The target is the histidine phosphotransfer (Hpt) domain protein of a signal transduction histidine kinase from Rhodopirellula maiorica. The site is a mostly helical surface where hydrophobic side chains lie among charged and polar ones.

Target sequence: MQAEQAQQTQQACDEDATDATDSRAVYDEASNHQNAPESCDETQNDQLTAWIDWDKLYTTIGNNPPLIAELFKAFAEESETLIEQIDKAITDRDADLLKSSTHTLKGASMAIGATQLSECTLEIEKAAKSNQFDNVSPDHERLHQLLRNTLGETNEFLGNAAK

The starting design, an 80-residue minibinder: SVEFSIELAIEAIKNKLKILKKYEKDLKEIIENAESPEEADEKLEELLDKIDDSLIFFLSFVARLFDRIREEIREEEKNQ

Structure prediction before any mutation:
Amino acid sequence: MQAEQAQQTQQACDEDATDATDSRAVYDEASNHQNAPESCDETQNDQLTAWIDWDKLYTTIGNNPPLIAELFKAFAEESETLIEQIDKAITDRDADLLKSSTHTLKGASMAIGATQLSECTLEIEKAAKSNQFDNVSPDHERLHQLLRNTLGETNEFLGNAAK
Amino acid sequence: SVEFSIELAIEAIKNKLKILKKYEKDLKEIIENAESPEEADEKLEELLDKIDDSLIFFLSFVARLFDRIREEIREEEKNQ
Repeated sequence: MQAEQAQQTQQACDEDATDATDSRAVYDEASNHQNAPESCDETQNDQLTAWIDWDKLYTTIGNNPPLIAELFKAFAEESETLIEQIDKAITDRDADLLKSSTHTLKGASMAIGATQLSECTLEIEKAAKSNQFDNVSPDHERLHQLLRNTLGETNEFLGNAAK
Repeated sequence: SVEFSIELAIEAIKNKLKILKKYEKDLKEIIENAESPEEADEKLEELLDKIDDSLIFFLSFVARLFDRIREEIREEEKNQ
């Protein structure tokens, strides 16, 4: 339920120019198989555009499942630390800690193709750079939701790979 | 196995090197095409931010792979 309420924060995410143009053409031509990835309407557990953009991930690290598993393990471990630092920095209004922790989480999110998470993290980083804590709460709440959903997808991959 | 884990680390490094070569090309384009020193400085700062974003998590990731390899070596020595 909440995924929809995340409200597609940037409705543009559903309409990324590249997706709207290139992805549709490619997928339609291939007999409708929208490769699990993304068809937004699609495959429920393999929506590659839900939380992790698998095409971007493959471009970054290659299609090597054991290596992707190690990347996802590293992401899960680091993001636990980073989200705690972000929470503390917002509570304490610590701009330096907030800048460094969001900068790192943004980079980690980009590395695994978690585009919505990285964009949300960027908005909080911008608030930290301008020392504006009064309006960060909606992005902070959305960050937790996006991280939880992203980790759900990485954990599903890791569970399947462990078999 | 130690060998498999080393191969994974090498593959990760090879993939990162391909990405860094793209940044080298971007650097050349900024130097050749900037219309003013101020534009060049702005684009170089943006490039540095991209490189920093690309490296900050990667270094942690590679360190984790190396730690895993060291643990596997210790386990093999204990089982000899």

Every structure and binding effect described here is inferred by computation, and none is observed in an experiment.

The binder's first helix lies over the target's Ile61, Asn64, Pro66 and Leu67. Its second helix runs from the target's His103 and Lys106, past Ala74, to Glu70. Each mutant is made from the baseline, the best design so far, and compared with it.

Is the Phe4Asn/Arg68Ile mutant a stronger binder? No, it is predicted to be far weaker, with no reliable pose. In the baseline, the binder's Phe4 rests on the target's Pro66, and its Arg68 forms a salt bridge with the target's Glu70. One swap removes a ring and the other a charge, and either could be responsible.

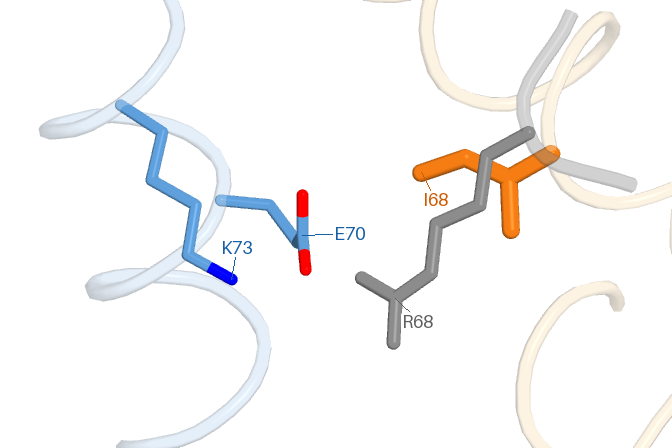
Arg68Ile near the target's Glu70 and Lys73, with the old side chain gray, the new one orange and target residues blue. Dashes in these pictures mark polar contacts in a single prediction; a bond that most other predictions lack is treated as absent in the text.

Does Leu8Arg/Ile56Leu improve binding? No, predicted binding declines sharply, and the model cannot place the binder with confidence. The binder's Leu8 normally covers the target's Pro66 and Leu67, while its Ile56 meets the target's Thr104. A charged arginine seems a poor partner for proline and leucine, though the reshaping at position 56 may also matter.

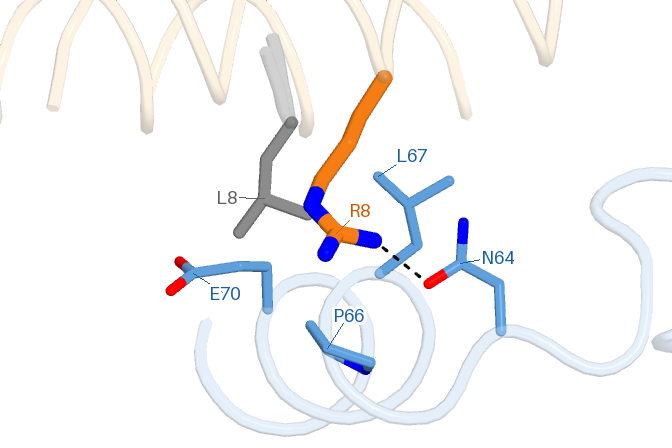
Leu8Arg with the target's Asn64, Pro66, Leu67 and Glu70.

Does Arg64Lys make the association less stable? Yes, the modelled association is less stable. Like the arginine, the lysine touches the target's Ala74 and forms a salt bridge with its Glu77. The pose shifts, but the contacts themselves do not explain the decline.

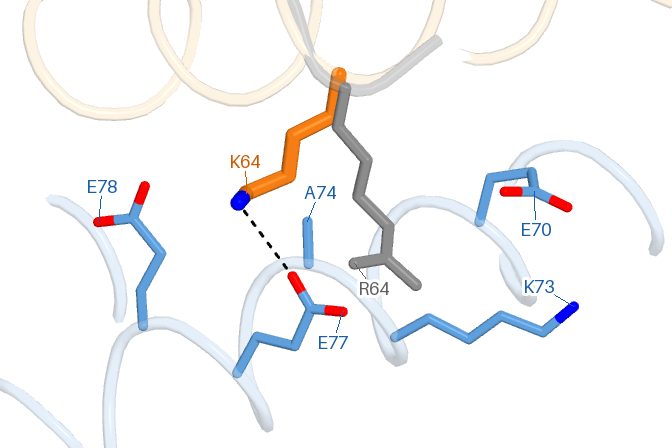
Arg64Lys with the target's Glu70, Lys73, Ala74, Glu77 and Glu78.

How does Phe4Ile/Phe61Lys compare with the baseline in affinity? It is predicted to fall far short, and its pose is uncertain. The binder's Phe61 ordinarily sits among the target's Leu67, Glu70, Leu71 and Ala74. Putting a charge in that largely hydrophobic spot is probably costly, but the binder also loses the ring that rests on the target's Pro66.

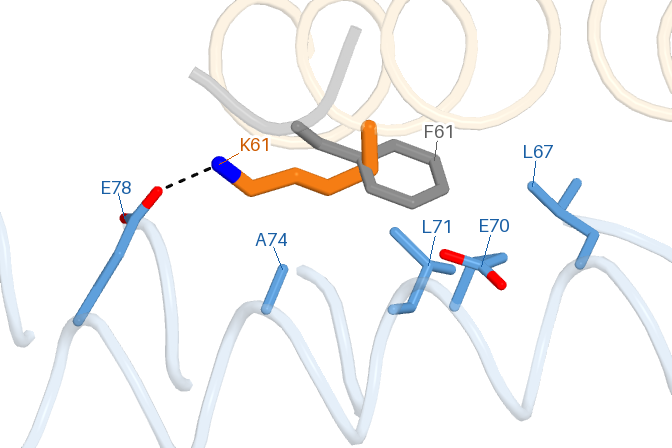
Phe61Lys with the target's Leu67, Glu70, Leu71, Ala74 and Glu78.

Is Leu65Lys a stronger binder? No, it is expected to be much weaker, and no dependable pose emerges. The binder's Leu65 lies against the target's Glu70, so lysine might look like a natural partner. The result suggests that leucine's hydrophobic bulk is worth more here, whether for the interface or for the binder's own fold.

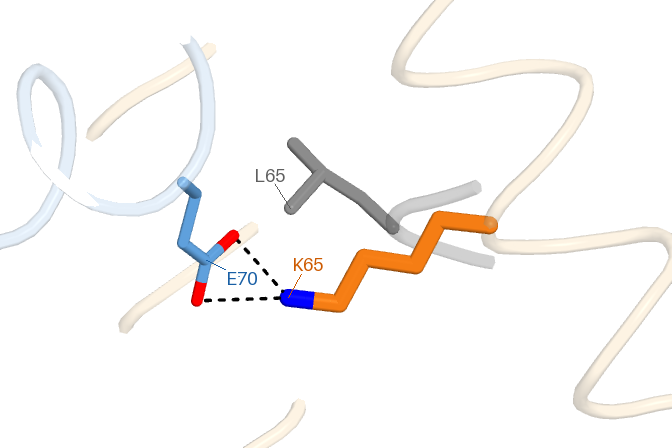
Leu65Lys beside the target's Glu70.

Does the Arg68Tyr version bind better? No, computed binding drops steeply, and the binder's placement becomes doubtful. Tyrosine cannot replace the arginine's salt bridge to the target's Glu70. With only one swap made, this points to a need for positive charge at binder position 68, despite the target's Lys73 nearby.

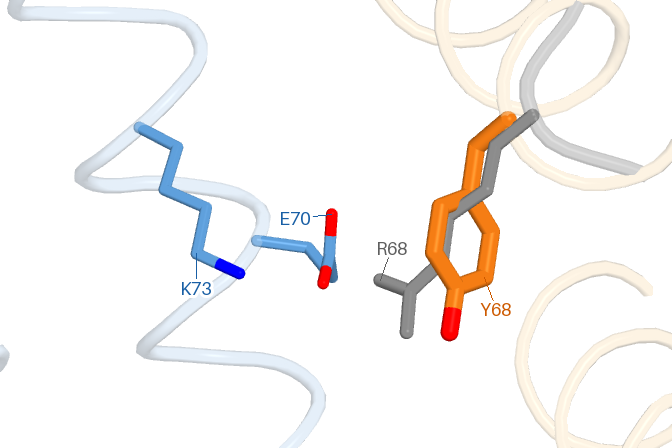
Arg68Tyr, laid onto the earlier design's pose, with the target's Glu70 and Lys73.

Does Leu8Ile/Asn15Val destabilize the association? Yes, it is predicted to be far less stable. The binder's Ile8 still covers the target's Pro66 and Leu67 and also reaches Glu70. Its Val15 touches the target's Ile61 but loses the asparagine's hydrogen bond to that backbone. The binder's Glu11 lets go of the target's Asn64 and Leu67, while its Lys18 gains a hydrogen bond to the backbone of the target's Thr59. Both new residues are beta-branched and may sit poorly in a helix, but neither can be singled out.

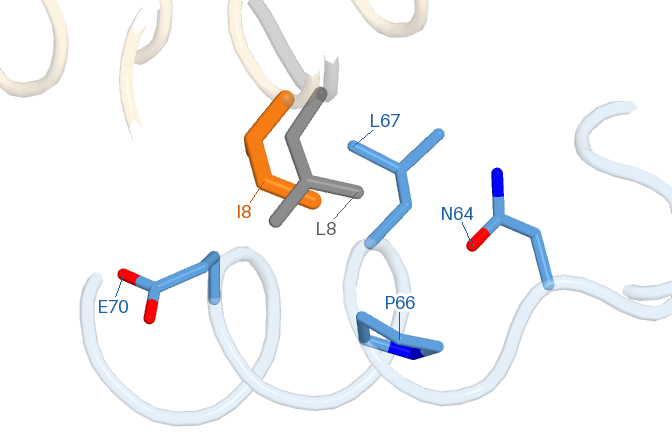
Leu8Ile with the target's Asn64, Pro66, Leu67 and Glu70.

How does Arg64His measure up in affinity? It outperforms the baseline in the prediction and takes its place. The histidine gives up the salt bridge to the target's Glu77. Instead, it hydrogen bonds to both the side chain and backbone of Glu70 and nestles against Glu70, Lys73 and Ala74. The binder's Phe61 also gains contact with the target's Ile61, and its Leu65 with the target's Leu67. A compact polar ring seems to fit here better than either long, charged side chain.

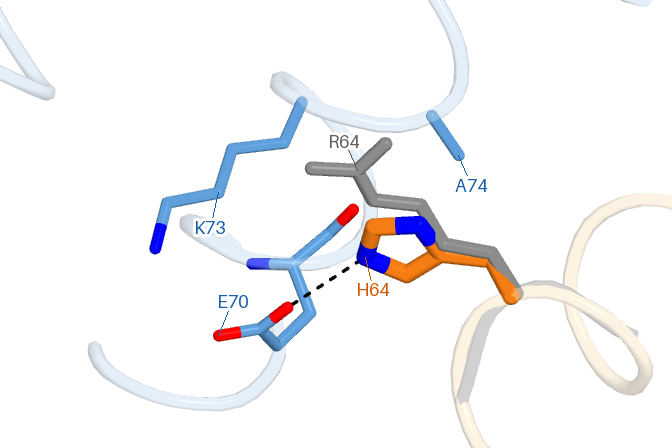
Arg64His, with the old binder laid onto the new pose, beside the target's Glu70, Lys73 and Ala74.

Is the Ile19Ser mutant a stronger binder? No, it is predicted to bind about as well, so the baseline stays. The binder's Ile19 only grazes the target's Thr60, and serine makes no lasting contact. The pose shifts, but there seems to be little to lose at this edge.

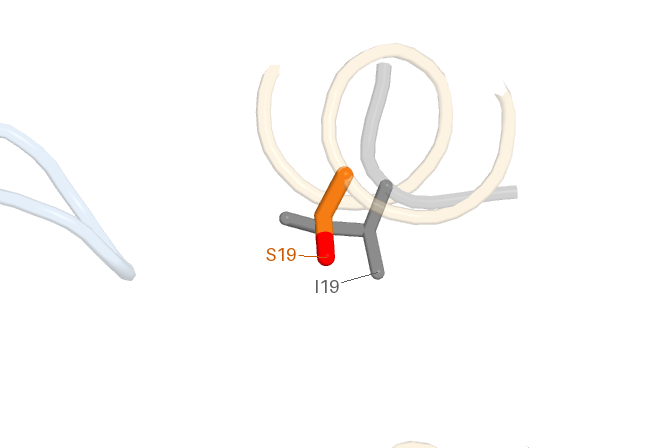
Ile19Ser, with the old binder laid onto the new pose and no target residue close enough to draw.

Does Leu8Asn/Lys18Thr improve binding? No, modelled binding declines greatly, leaving no trustworthy pose. The binder's Lys18 has no steady hold on the target, whereas its Leu8 covers the target's Pro66 and Leu67. A polar asparagine on that hydrophobic patch is the likelier cause, though it is not tested alone.

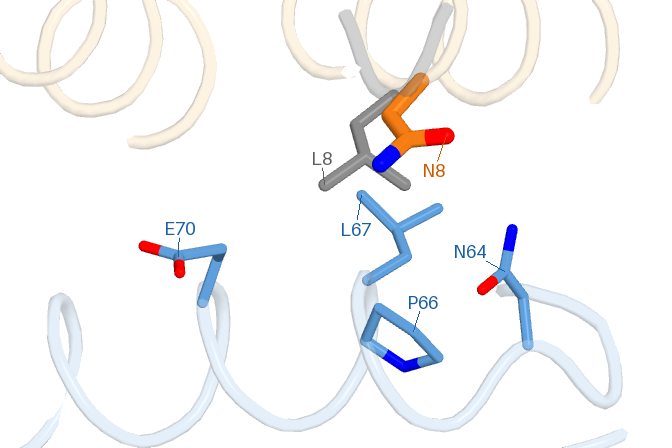
Leu8Asn, laid onto the earlier design's pose, with the target's Asn64, Pro66, Leu67 and Glu70.

Does Asp53Ala/Arg68Lys make the association less stable? No, it is predicted to become more stable, and both swaps enter the baseline. The binder's Asp53 had paired with the target's Lys106 and touched Met110. Alanine instead lies against the target's His103 and hydrogen bonds to it through the backbone. The binder's Asp49 takes over the salt bridge to Lys106, albeit near the target's like-charged Glu125.

The binder's Lys68 keeps the bridge to the target's Glu70 without arginine's close approach to the positive Lys73. The binder's Phe57 gains the target's Gly107, while its Ile56 loses His103 and its Leu65 loses Leu67. A closer fit and reduced repulsion are both plausible, and the credit cannot be divided.

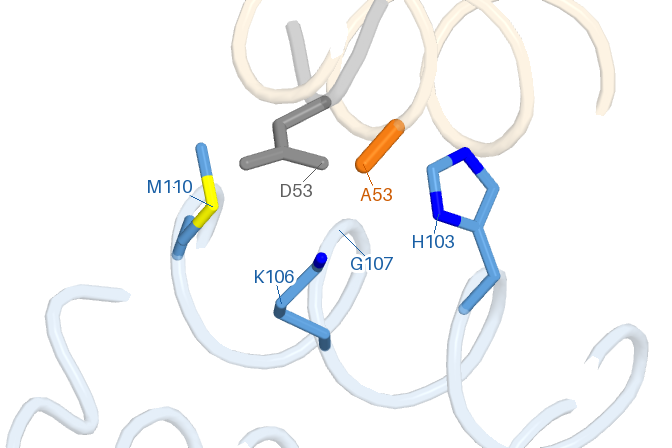
Asp53Ala with the target's His103, Lys106, Gly107 and Met110.

How does Asn15Ala compare in affinity? Its predicted affinity closely matches the baseline, which is retained. Alanine still touches the target's Ile61 but cannot hydrogen bond to its backbone. The pose shifts, and the binder's Glu11 loses the target's Asn64 and Leu67. These contacts appear dispensable, so their loss alone is unlikely to explain Leu8Ile/Asn15Val.

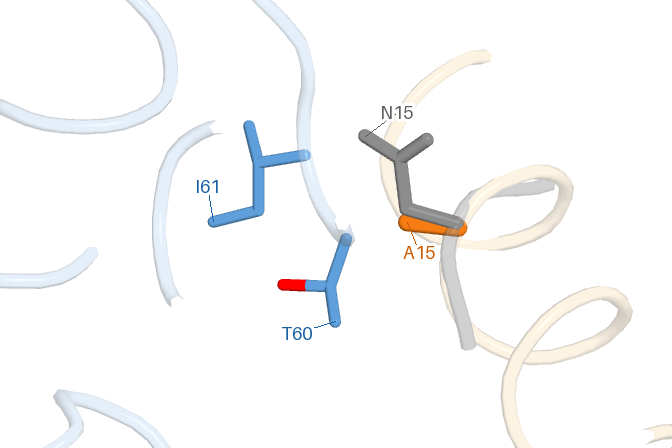
Asn15Ala, with the old binder laid onto the new pose, beside the target's Thr60 and Ile61.

Is Glu11Asp/Lys78Ala a stronger binder? No, it is expected to bind about as well, and neither swap is kept. In a shifted pose, the shorter aspartate retains the hydrogen bond to the target's Asn64 but no longer rests against Asn64 or Leu67. Binder position 78 has no steady contact with the target before or after.

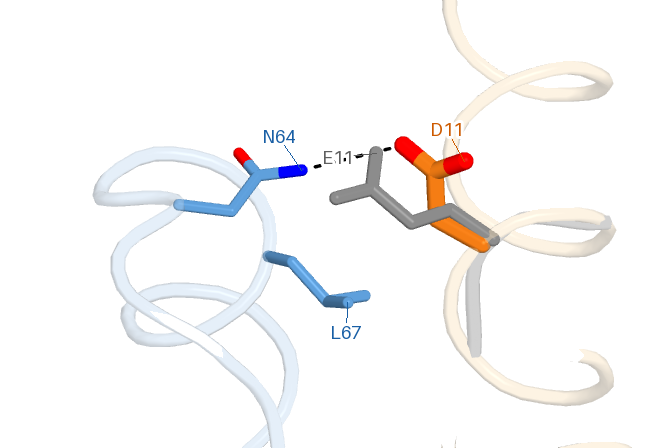
Glu11Asp, with the old binder laid onto the new pose, beside the target's Asn64 and Leu67.

Does the Asp52Gln/Ala53Val version bind better? No, predicted binding is far poorer, and the pose cannot be trusted. In the baseline, the binder's Asp52 and Ala53 both touch and hydrogen bond to the target's His103. Larger side chains may crowd this close approach, and glutamine also removes a charge, so either swap could be the cause.

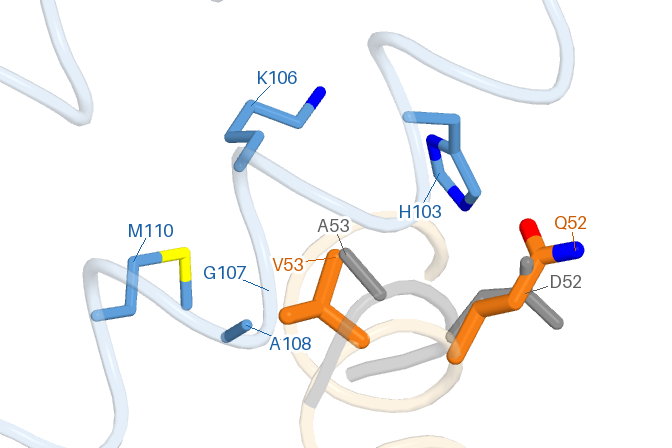
Asp52Gln/Ala53Val, laid onto the earlier design's pose, with the target's His103, Lys106, Gly107, Ala108 and Met110.

Does Phe61Thr/Lys68Ala loosen the association? Yes, the computed association is much less stable, with no convincing pose. Threonine is probably too small to replace the binder's Phe61 against the target's Ile61, Leu67, Glu70 and Leu71. Alanine cannot form the lysine's salt bridge to Glu70, so two likely anchors go at once.

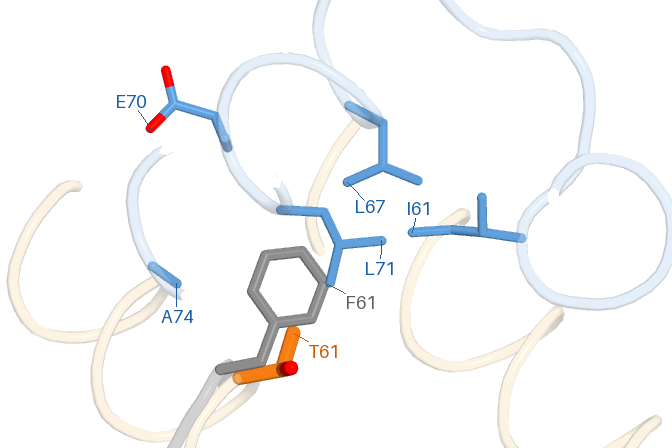
Phe61Thr, laid onto the earlier design's pose, with the target's Ile61, Leu67, Glu70, Leu71 and Ala74.

Where does Glu46Leu/Ser60Ile stand in affinity? It is predicted to outperform the baseline, and both swaps are carried forward. By this stage the binder's Ser60 only brushes the target's Glu78, whereas isoleucine packs against it, although the binder's Phe57 loses the target's Leu71. Binder position 46 has no lasting contact with either side chain. The added packing may explain the gain, but leucine could also help by stabilizing the binder's helix.

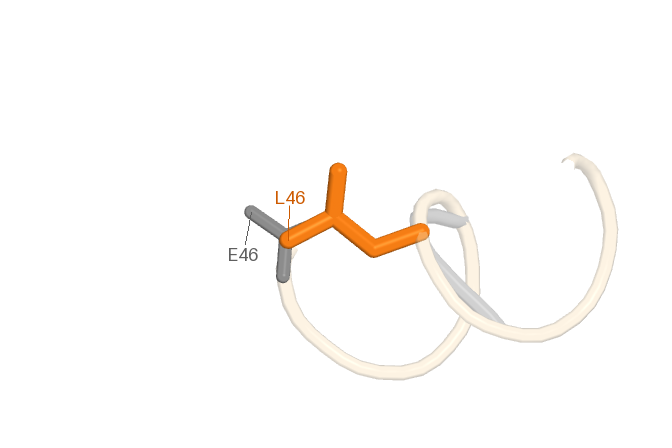
Glu46Leu, with no target residue close enough to draw.

Is Ile19Val a stronger binder? No, the prediction has it binding about as well, and the baseline stands. Valine touches the target's Thr60 as isoleucine now does, while the binder's Phe61 loses contact with the target's Ile61. Side-chain size again seems to matter little here.

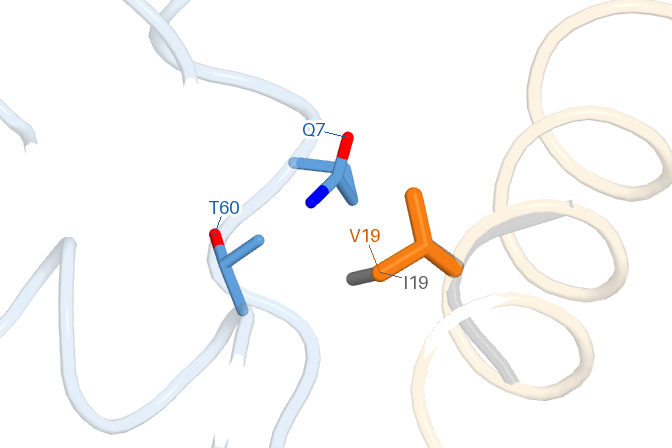
Ile19Val, with the old binder laid onto the new pose, beside the target's Gln7 and Thr60.

The best design overall is Glu46Leu/Asp53Ala/Ser60Ile/Arg64His/Arg68Lys. It is predicted to bind far better than the starting design, with a confidently modelled interface.

Its sequence: SVEFSIELAIEAIKNKLKILKKYEKDLKEIIENAESPEEADEKLELLLDKIDASLIFFLIFVAHLFDKIREEIREEEKNQ

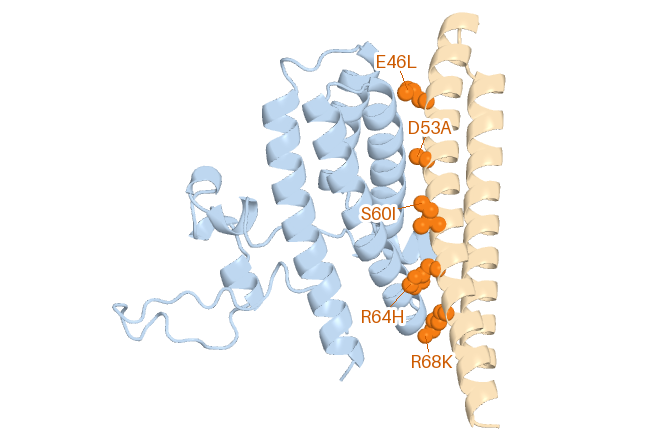
The whole final complex, with the target pale blue, the binder pale orange and side chains that differ from the start as orange spheres.

The predictions favor a hydrophobic center, with the binder's Phe61 on the target's Leu67 and Leu71, and its Phe4 and Leu8 over Pro66. The binder's Phe57, never swapped, spans the target's Ala74, Phe75, Glu78, Gly107, Ala108 and Ala111. Around the target's Glu70, they favor histidine at binder position 64, leucine at 65 and a positive charge at 68. They also favor Asp52 and a small Ala53 against the target's His103, and Ile60 against its Glu78, though this evidence comes from paired swaps.

Binder positions 11, 15 and 19 tolerate the smaller residues Asp, Ala and Ser or Val, respectively. The predictions argue against lysine at 64 or 65 and against losing the charge at 68. Less certainly, they discourage polar or charged residues at 8 and 61, replacing Phe4, enlarging 52 and 53 together, and combining beta-branched residues at 8 and 15.